The target was a bacterial 6-carboxy-5,6,7,8-tetrahydropterin synthase. Its site was a mostly helical surface, where a hydrophobic patch lay among lysines and acidic residues.

Target sequence: MKLEVYREVQFSSAHRLRNYRGKCENLHGHNWRVRLFVTREKLDETGFVMDFKVLDAVLKDIMELLDHKDLNSLKEFETVNPTAENIALLVFRLAEEKISVIDKEAKVSKVCVWESDKSCAIVEA

The starting binder was a 116-residue nanobody: EVQLQASGGGLVQAGGSLRLSCAASRSISNVFLMGWYRQAPGKQRELVASIIRDDVTYYPDSVKGRFAISRDNAENTVYLQMNSLKPEDTAVYYCNTASSSSRQFWGQGTQVTVSS

Predicted structure:
């Protein structure tokens, strides 16, 4: 049986897709939505996978990198387009790094990034 | 680059209290995490407390309810209040910081010895 918890945040940033034919090759903005899922093999004594306040603090730190930015200007997107997929991969990596410093028994299991209400990229462990 | 100096260790009887301090050479108001770890002889270093953005705290089960982390951004200092100490808490205690890029910096340790 697998237990997961998640927290969700939003950020607002612009991007464009290099080497792409269409309107997305021009700079444009989205209200991006991000869910971070975390799992743990054995619950702690309080019965948590990870306290939601801790998850929120991790997400807040990640969002400071991404929010109110031109994503194409970030070093993380110098050589790859800031697609929903690549944003989800970046969030997954950053969350793994931050959570491992906090709690070595918790693991990131999934990140979902919505570019719009109907368009989502998912990274699973 | 941040230099960390931990102090406040010593010998205390079981059931007693100690307060550790960790002075930082640079501002700590914008770091991702400040933490306290401990290492007993022959054991791996383990986390005992962390304080994250917005003063969110985390404690492993072994110290939850007994230890409290806090910080004073004006003094660039992080504290660990240790109460109801047990002989099992005997260890060298280290403070660290982690940046938003998750690069960690470690201070020198301070010895805590809890006698029965």
């Amino acid at each position: 049986m697998k237990l997961e918890v998640y927290r969700e945040v939003q950020f607002s940033s612009a991007h464009r897709l290099r080497n792409y034919r269409g309107k997305c090759e021009n700079l444009h903005g989205h209200n991006w939505r991000v869910r971070l899922f975390v799992t743990r093999e054995k619950l702690d004594e309080t019965g948590f996978v990870m306290d939601f306040k801790v998850l929120d603090a991790v997400l807040k730190d990640i969002m400071e990198l991404l929010d109110h930015k031109d994503l194409n200007s970030l070093k993380e997107f110098e050589t790859v387009n800031p697609t929903a997929e690549n944003i989800a991969l970046l969030v997954f990596r950053l969350a793994e790094e931050k959570i491992s410093v906090i709690d070595k028994e918790a693991k990131v299991s999934k990140v979902c990034v919505w570019e719009s209400d109907k368009s989502c990229a998912i990274v699973e462990a | 680059e941040v230099q960390l100096q931990a102090s406040g260790g010593g010998l205390v009887q079981a059931g007693g209290s100690l307060r550790l301090s960790c002075a930082a050479s640079r501002s700590i108001s914008n770091v991702f995490l400040m933490g306290w770890y401990r290492q007993a002889p022959g054991k791996q270093r383990e986390l005992v407390a962390s304080i994250i953005r917005d003063d969110v705290t985390y404690y492993p089960d072994s110290v939850k309810g007994r230890f409290a982390i806090s910080r004073d951004n004006a003094e660039n200092t992080v504290y660990l209040q240790m109460n109801s100490l047990k002989p099992e808490d005997t260890a060298v205690y280290y403070c660290n910081t982690a940046s938003s890029s998750s690069r960690q910096f470690w201070g020198q340790g301070t010895q805590v010895t809890v006698s029965s």

Every structure and binding outcome here was computed, and none was measured. Numbering runs sequentially along each chain, not by an antibody scheme.

The first design was L33Y+V56Y+S100Y+Q104V. Binder Leu33 and Gln104 had rested on target Val101, binder Val56 on target Lys53, Val54 and Ala57, and binder Ser100 had hydrogen-bonded to target Asp61 and Lys98. This binder was predicted to stick far worse than the starting one. It had no reliable placement, perhaps because three new tyrosines crowded the interface.

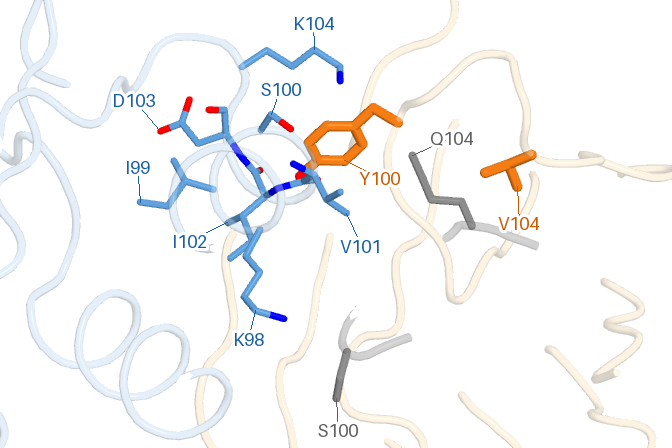
S100Y+Q104V is overlaid on the earlier pose near target Lys98, Val101 and Ile102, with old side chains gray, new ones orange and target residues blue. Here and below, any dashes link polar atoms that lie close in one sampled model; only those that persist from model to model count as bonds in the text.

S99T+S102N changed CDR3, where Ser99 had no steady partner and Ser102 grazed target Glu97 and Lys98. The modelled complex was likely tighter than the starting one, and both swaps were kept. Binder Thr99 still lacked a partner and Asn102 only brushed target Glu97 and Val101, so the contacts did not explain the gain.

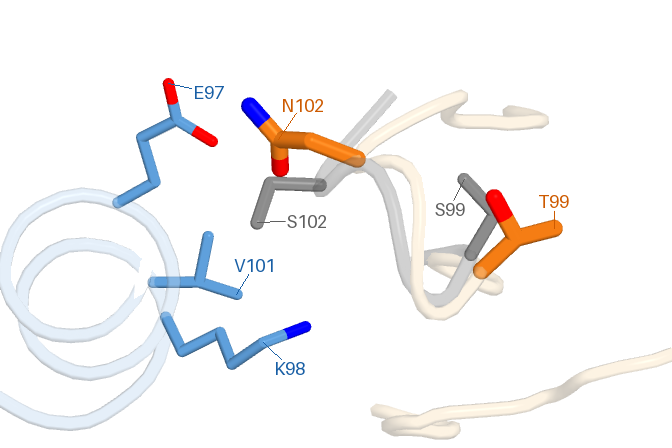
S99T+S102N is shown with target Glu97, Lys98 and Val101.

I52M+D54S+T57F+Y58F changed CDR2. Binder Ile52 had lain against target Ala57 and Ile102, Asp54 had formed a salt bridge with target Lys60, and Thr57 had grazed target Val54. Binder Tyr58 had touched target Val54 and Ile102 and hydrogen-bonded to target Asp103. Carrying these swaps, the binder was predicted to be far weaker than the best design so far. Its position was uncertain, possibly because two polar links were removed together.

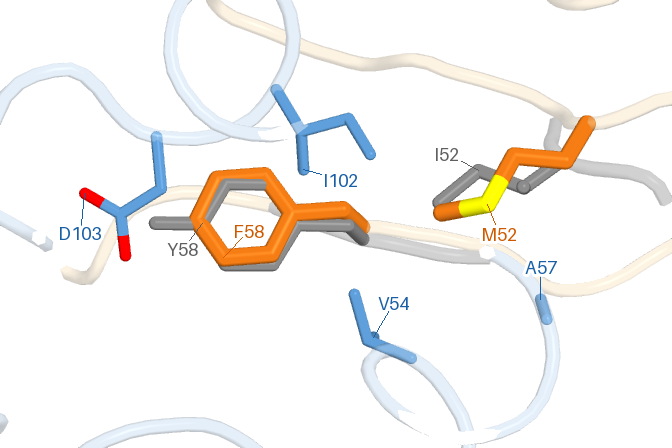
I52M+Y58F is shown with target Val54, Ala57, Ile102 and Asp103.

R53V+D54H+V56I+N102Y replaced binder Arg53 and Asp54, salt-bridged to target Asp61 and Lys60, along with Val56 beside target Val54 and the lightly engaged Asn102. The binder was expected to stick far worse than the best design so far. No dependable pose emerged, and losing both charge pairs may have contributed.

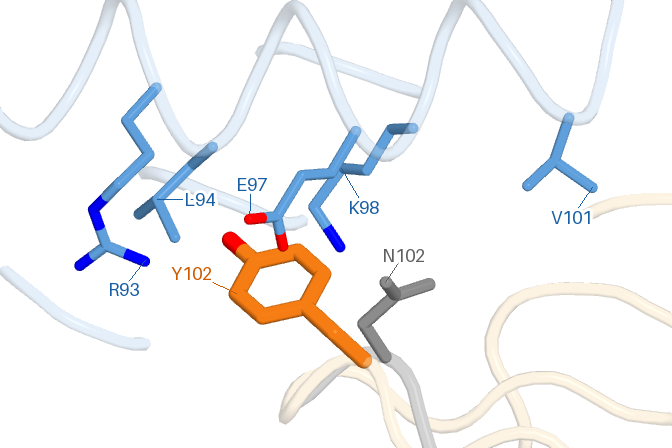
N102Y is shown with target Leu94, Glu97, Lys98 and Val101.

I52T+R53Q+N102G altered the binder's packing against target Ala57 and Ile102, its salt bridge to target Asp61, and its faint touch on target Glu97 and Val101. The computed complex was likely much looser than with the best design so far. New contacts could not be assigned, but threonine offers less hydrophobic surface and glutamine lacks arginine's charge.

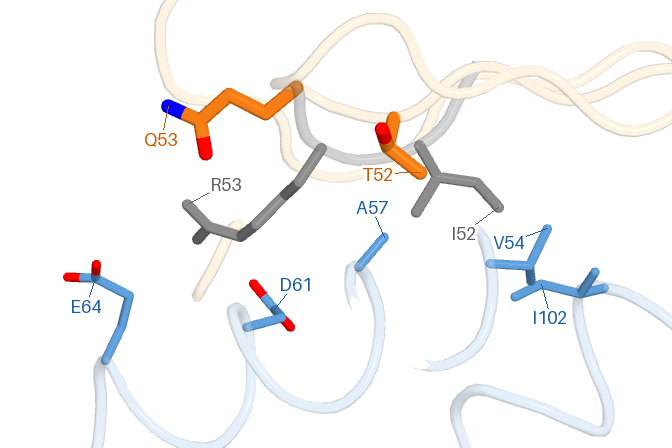
I52T+R53Q is overlaid on the earlier pose near target Ala57, Asp61 and Ile102.

F32L+Y58Q replaced two binder rings: Phe32 in CDR1, nestled among target Val58, Asp61, Lys98 and Ile102, and Tyr58, beside target Ile102 and Asp103. Carrying them, the binder was predicted to be much weaker than the best design so far. It found no clear seat, perhaps because the smaller side chains covered target Ile102 poorly.

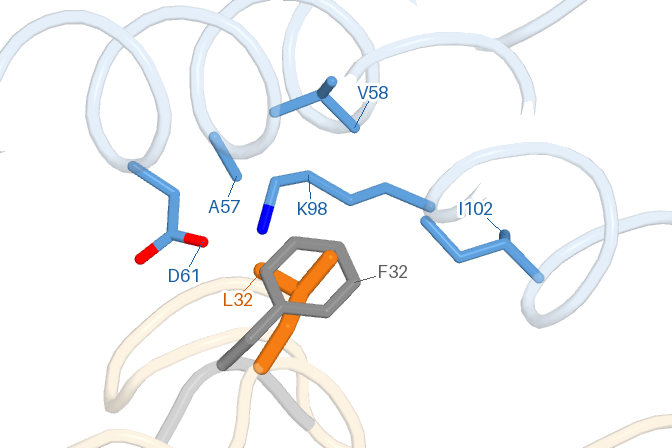
F32L is shown with target Val58, Asp61, Lys98 and Ile102.

F32Y+I52V+Y58N changed three binder residues that all leaned on target Ile102. The binder was modelled as sticking far worse than the best design so far. Its placement was unresolved, and a more polar, less filled surface may have suited that hydrophobic residue badly.

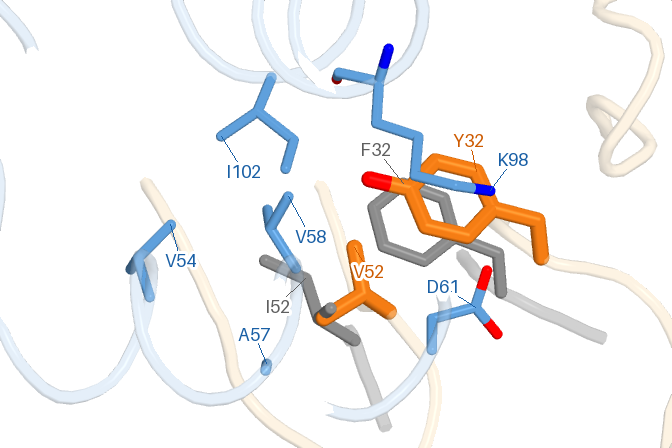
F32Y+I52V is shown with target Ala57, Val58 and Ile102.

R53Q+S100E replaced the binder's salt-bridge and hydrogen-bond partners for target Asp61. The predicted complex was far looser than with the best design so far. No trustworthy pose formed, plausibly because a positive charge was removed and a negative one added beside that aspartate.

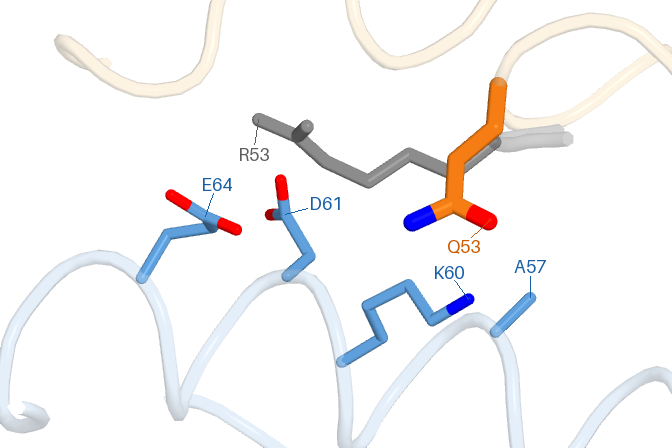
R53Q is overlaid on the earlier pose near target Lys60, Asp61 and Glu64.

F32Y+Y58T+S100L changed both binder rings on target Ile102 and the serine bonded to target Asp61 and Lys98. With these swaps, the binder was expected to be far weaker than the best design so far. It adopted a different pose, with Tyr32 hydrogen-bonded to target His68 and the Ser12 backbone, Thr58 on target Asp70, and Leu100 on target Gly29 and His30. The move suggested that the original site no longer fitted.

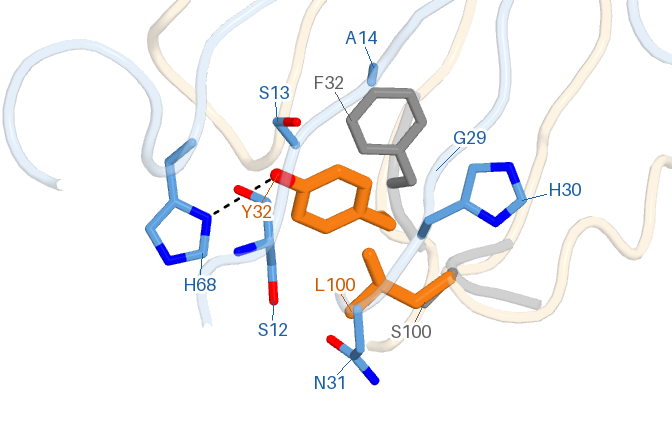
F32Y+S100L is shown near target Ser12, Gly29, His30 and His68, with the old binder overlaid on the new pose.

F32Y+D54G added a hydroxyl to the binder ring beside target Val58 and Ile102 and removed the partner of target Lys60. The binder was predicted to stick worse than the best design so far. Its Tyr32 still touched target Asp61 and hydrogen-bonded to the target Lys98 backbone, but left both hydrophobic residues, while its Gly54 had no steady contact. Either the lost packing or the lost salt bridge could account for the decline.

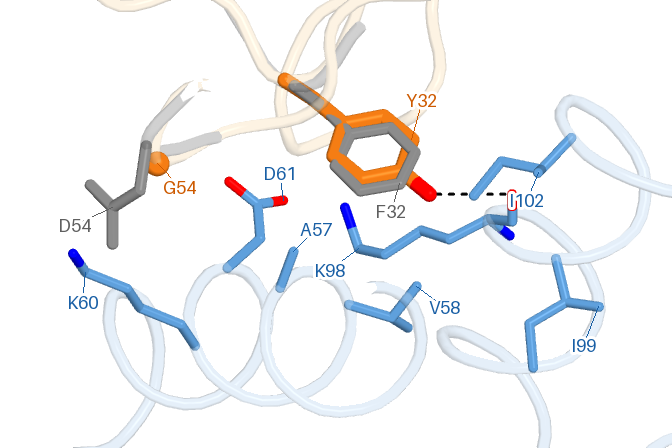
F32Y+D54G is shown with target Val58, Lys60, Lys98 and Ile102.

F32Y+L33F combined the same swap beside target Ile102 with a change to binder Leu33, which had rested on target Val101. The modelled complex was likely much looser than with the best design so far. Its geometry was uncertain, and two enlarged neighbours may have been too much for CDR1 to accommodate.

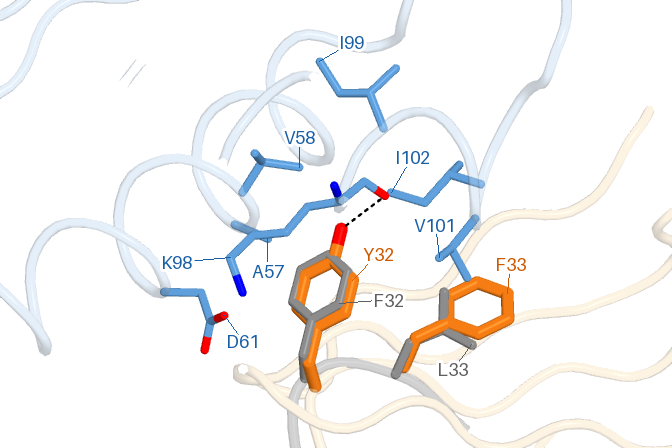
F32Y+L33F is shown with target Val58, Lys98, Val101 and Ile102.

D54Y+Y58F replaced the binder side chains that bridged to target Lys60 and hydrogen-bonded to target Asp103. Carrying both, the binder was computed to be far weaker than the best design so far. It could not be placed reliably, possibly because nothing in this design made up for those polar links.

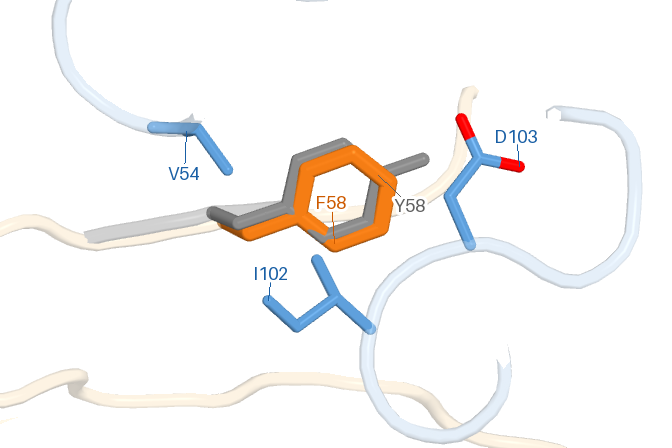
Y58F is shown with target Val54, Ile102 and Asp103.

L33I+R53E+T57P+Y58I changed binder residues whose partners included target Val101, Asp61, Val54 and Ile102, respectively. The binder was expected to stick far worse than the best design so far. No convincing pose appeared. Binder Glu53 may have repelled target Asp61, and proline may have distorted CDR2.

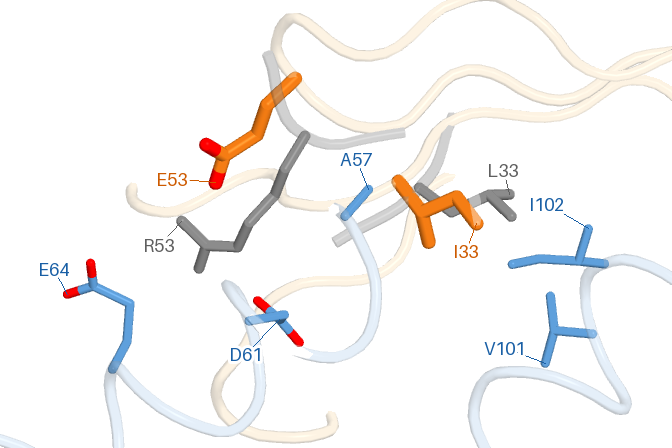
L33I+R53E is overlaid on the earlier pose near target Asp61, Glu64 and Val101.

I52L+A98L+S101Y changed binder Ile52, on target Ala57 and Ile102, and two CDR3 residues without steady partners. The predicted complex was likely tighter than with the best design so far, and all three swaps were carried forward. Binder Leu52 kept the same contacts, Leu98 reached target Lys98 and Val101, and Tyr101 lay against target Leu65 and hydrogen-bonded to target Glu76. Binder Ser100 also met target Leu65, and binder Asn102 gained hydrogen bonds to target Lys98 and the Leu94 backbone. The broader CDR3 footprint probably helped, though no swap was tested alone.

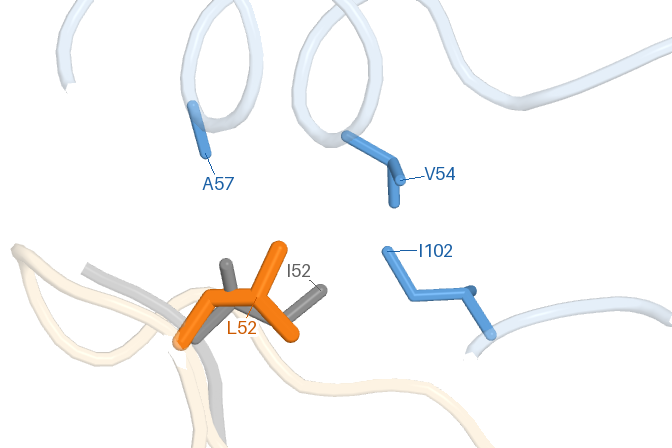
I52L is shown with target Val54, Ala57 and Ile102.

L98F+T99V replaced binder Leu98, on target Lys98 and Val101, and Thr99, which grazed that lysine. With this pair, the binder was predicted to be much weaker than the best design so far. Its pose was unresolved. The rigid ring may not have fitted, or losing the threonine hydroxyl may have altered the loop.

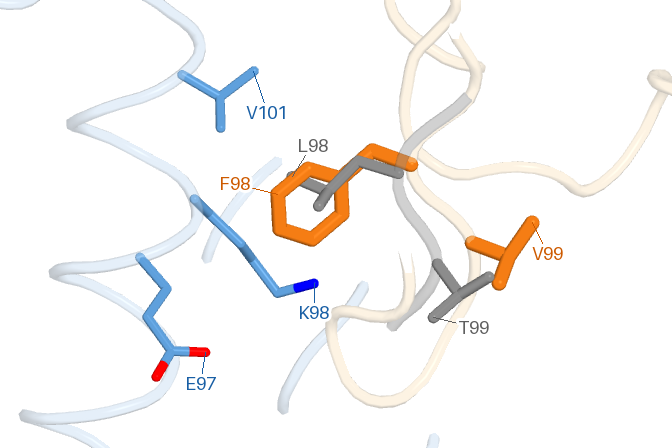
L98F+T99V is shown with target Glu97, Lys98 and Val101.

N30S+V31M+D54Y+Y58L changed two CDR1 residues without steady contacts, binder Asp54, paired with target Lys60, and binder Tyr58, by now touching target Ile102 and Asp103 without a hydrogen bond. The binder was predicted to stick better than the best design so far, and all four swaps were kept. Its Tyr54 lay against target Ala57 and Lys60, Leu58 held target Ile102, Ser30 brushed target Asp61, and Met31 had no steady partner. Binder Leu33 and Leu47 left target Ile102, and binder Arg53 traded a salt bridge with target Glu64 for packing. The tyrosine's packing may have outweighed these losses, but D54Y had fared badly alongside Y58F, so any benefit seemed to depend on context.

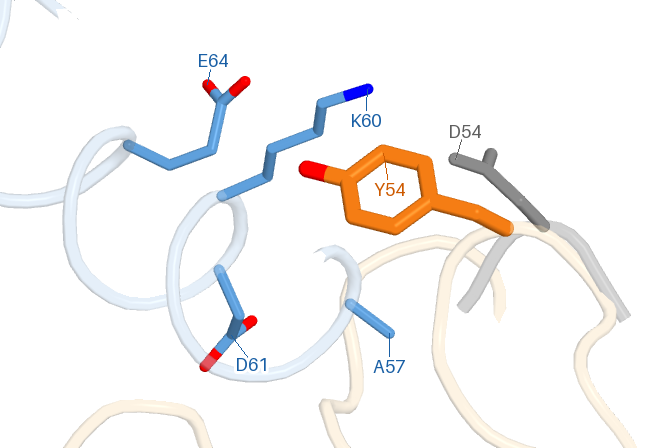
D54Y is shown with target Ala57, Lys60, Asp61 and Glu64.

F32I+L52Y+L98D+Y101I changed binder Phe32 and Leu52 on target Ile102, Leu98 on target Lys98 and Val101, and Tyr101 on target Leu65 and Glu76. The computed complex was likely far looser than with the best design so far. No reliable contacts emerged, perhaps because the swaps reshaped the hydrophobic centre and put a charge beside target Val101.

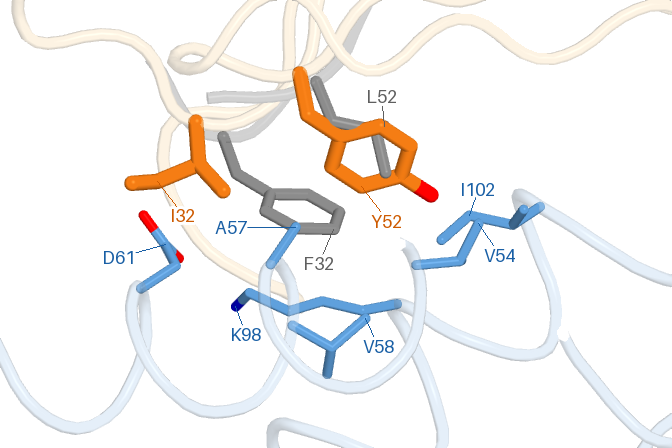
F32I+L52Y is overlaid on the earlier pose near target Ala57, Val58 and Ile102.

The best design overall carried N30S+V31M+I52L+D54Y+Y58L+A98L+S99T+S101Y+S102N. It was predicted to bind far better than the start, with a confidently modelled interface.

Final sequence: EVQLQASGGGLVQAGGSLRLSCAASRSISSMFLMGWYRQAPGKQRELVASILRYDVTLYPDSVKGRFAISRDNAENTVYLQMNSLKPEDTAVYYCNTLTSYNRQFWGQGTQVTVSS

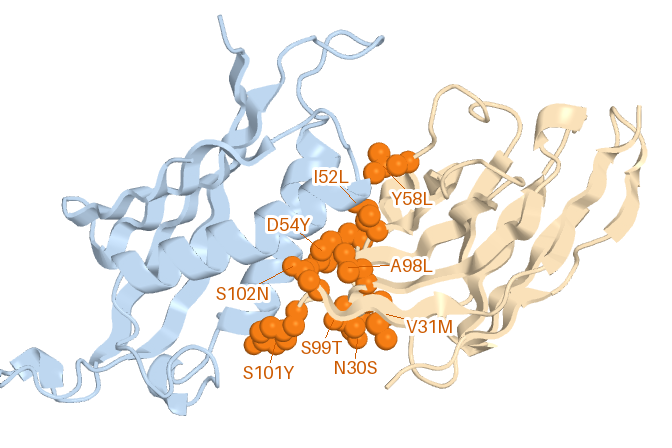
The whole final complex shows the target in pale blue and the binder in pale orange, with side chains that differ from the start as orange spheres.

The predictions favored hydrophobic cover for target Ala57, Val58, Val101 and Ile102, supplied by binder Phe32, Leu52, Leu58 and Leu98, with binder Val56 against target Lys53 and Val54. Around that centre, they favored a positive charge at binder position 53 and a small hydrogen-bond donor at 100, both facing target Asp61. At the edges, the preferred design set Tyr54 on target Lys60, Tyr101 on target Leu65 and Glu76, and Asn102 by target Leu94 and Lys98.

The predictions went against every design that replaced binder Phe32, Leu33, Arg53, Val56 or Ser100, or put a ring or an acid at binder position 98. Because swaps always came in groups, these preferences describe combinations more securely than single residues.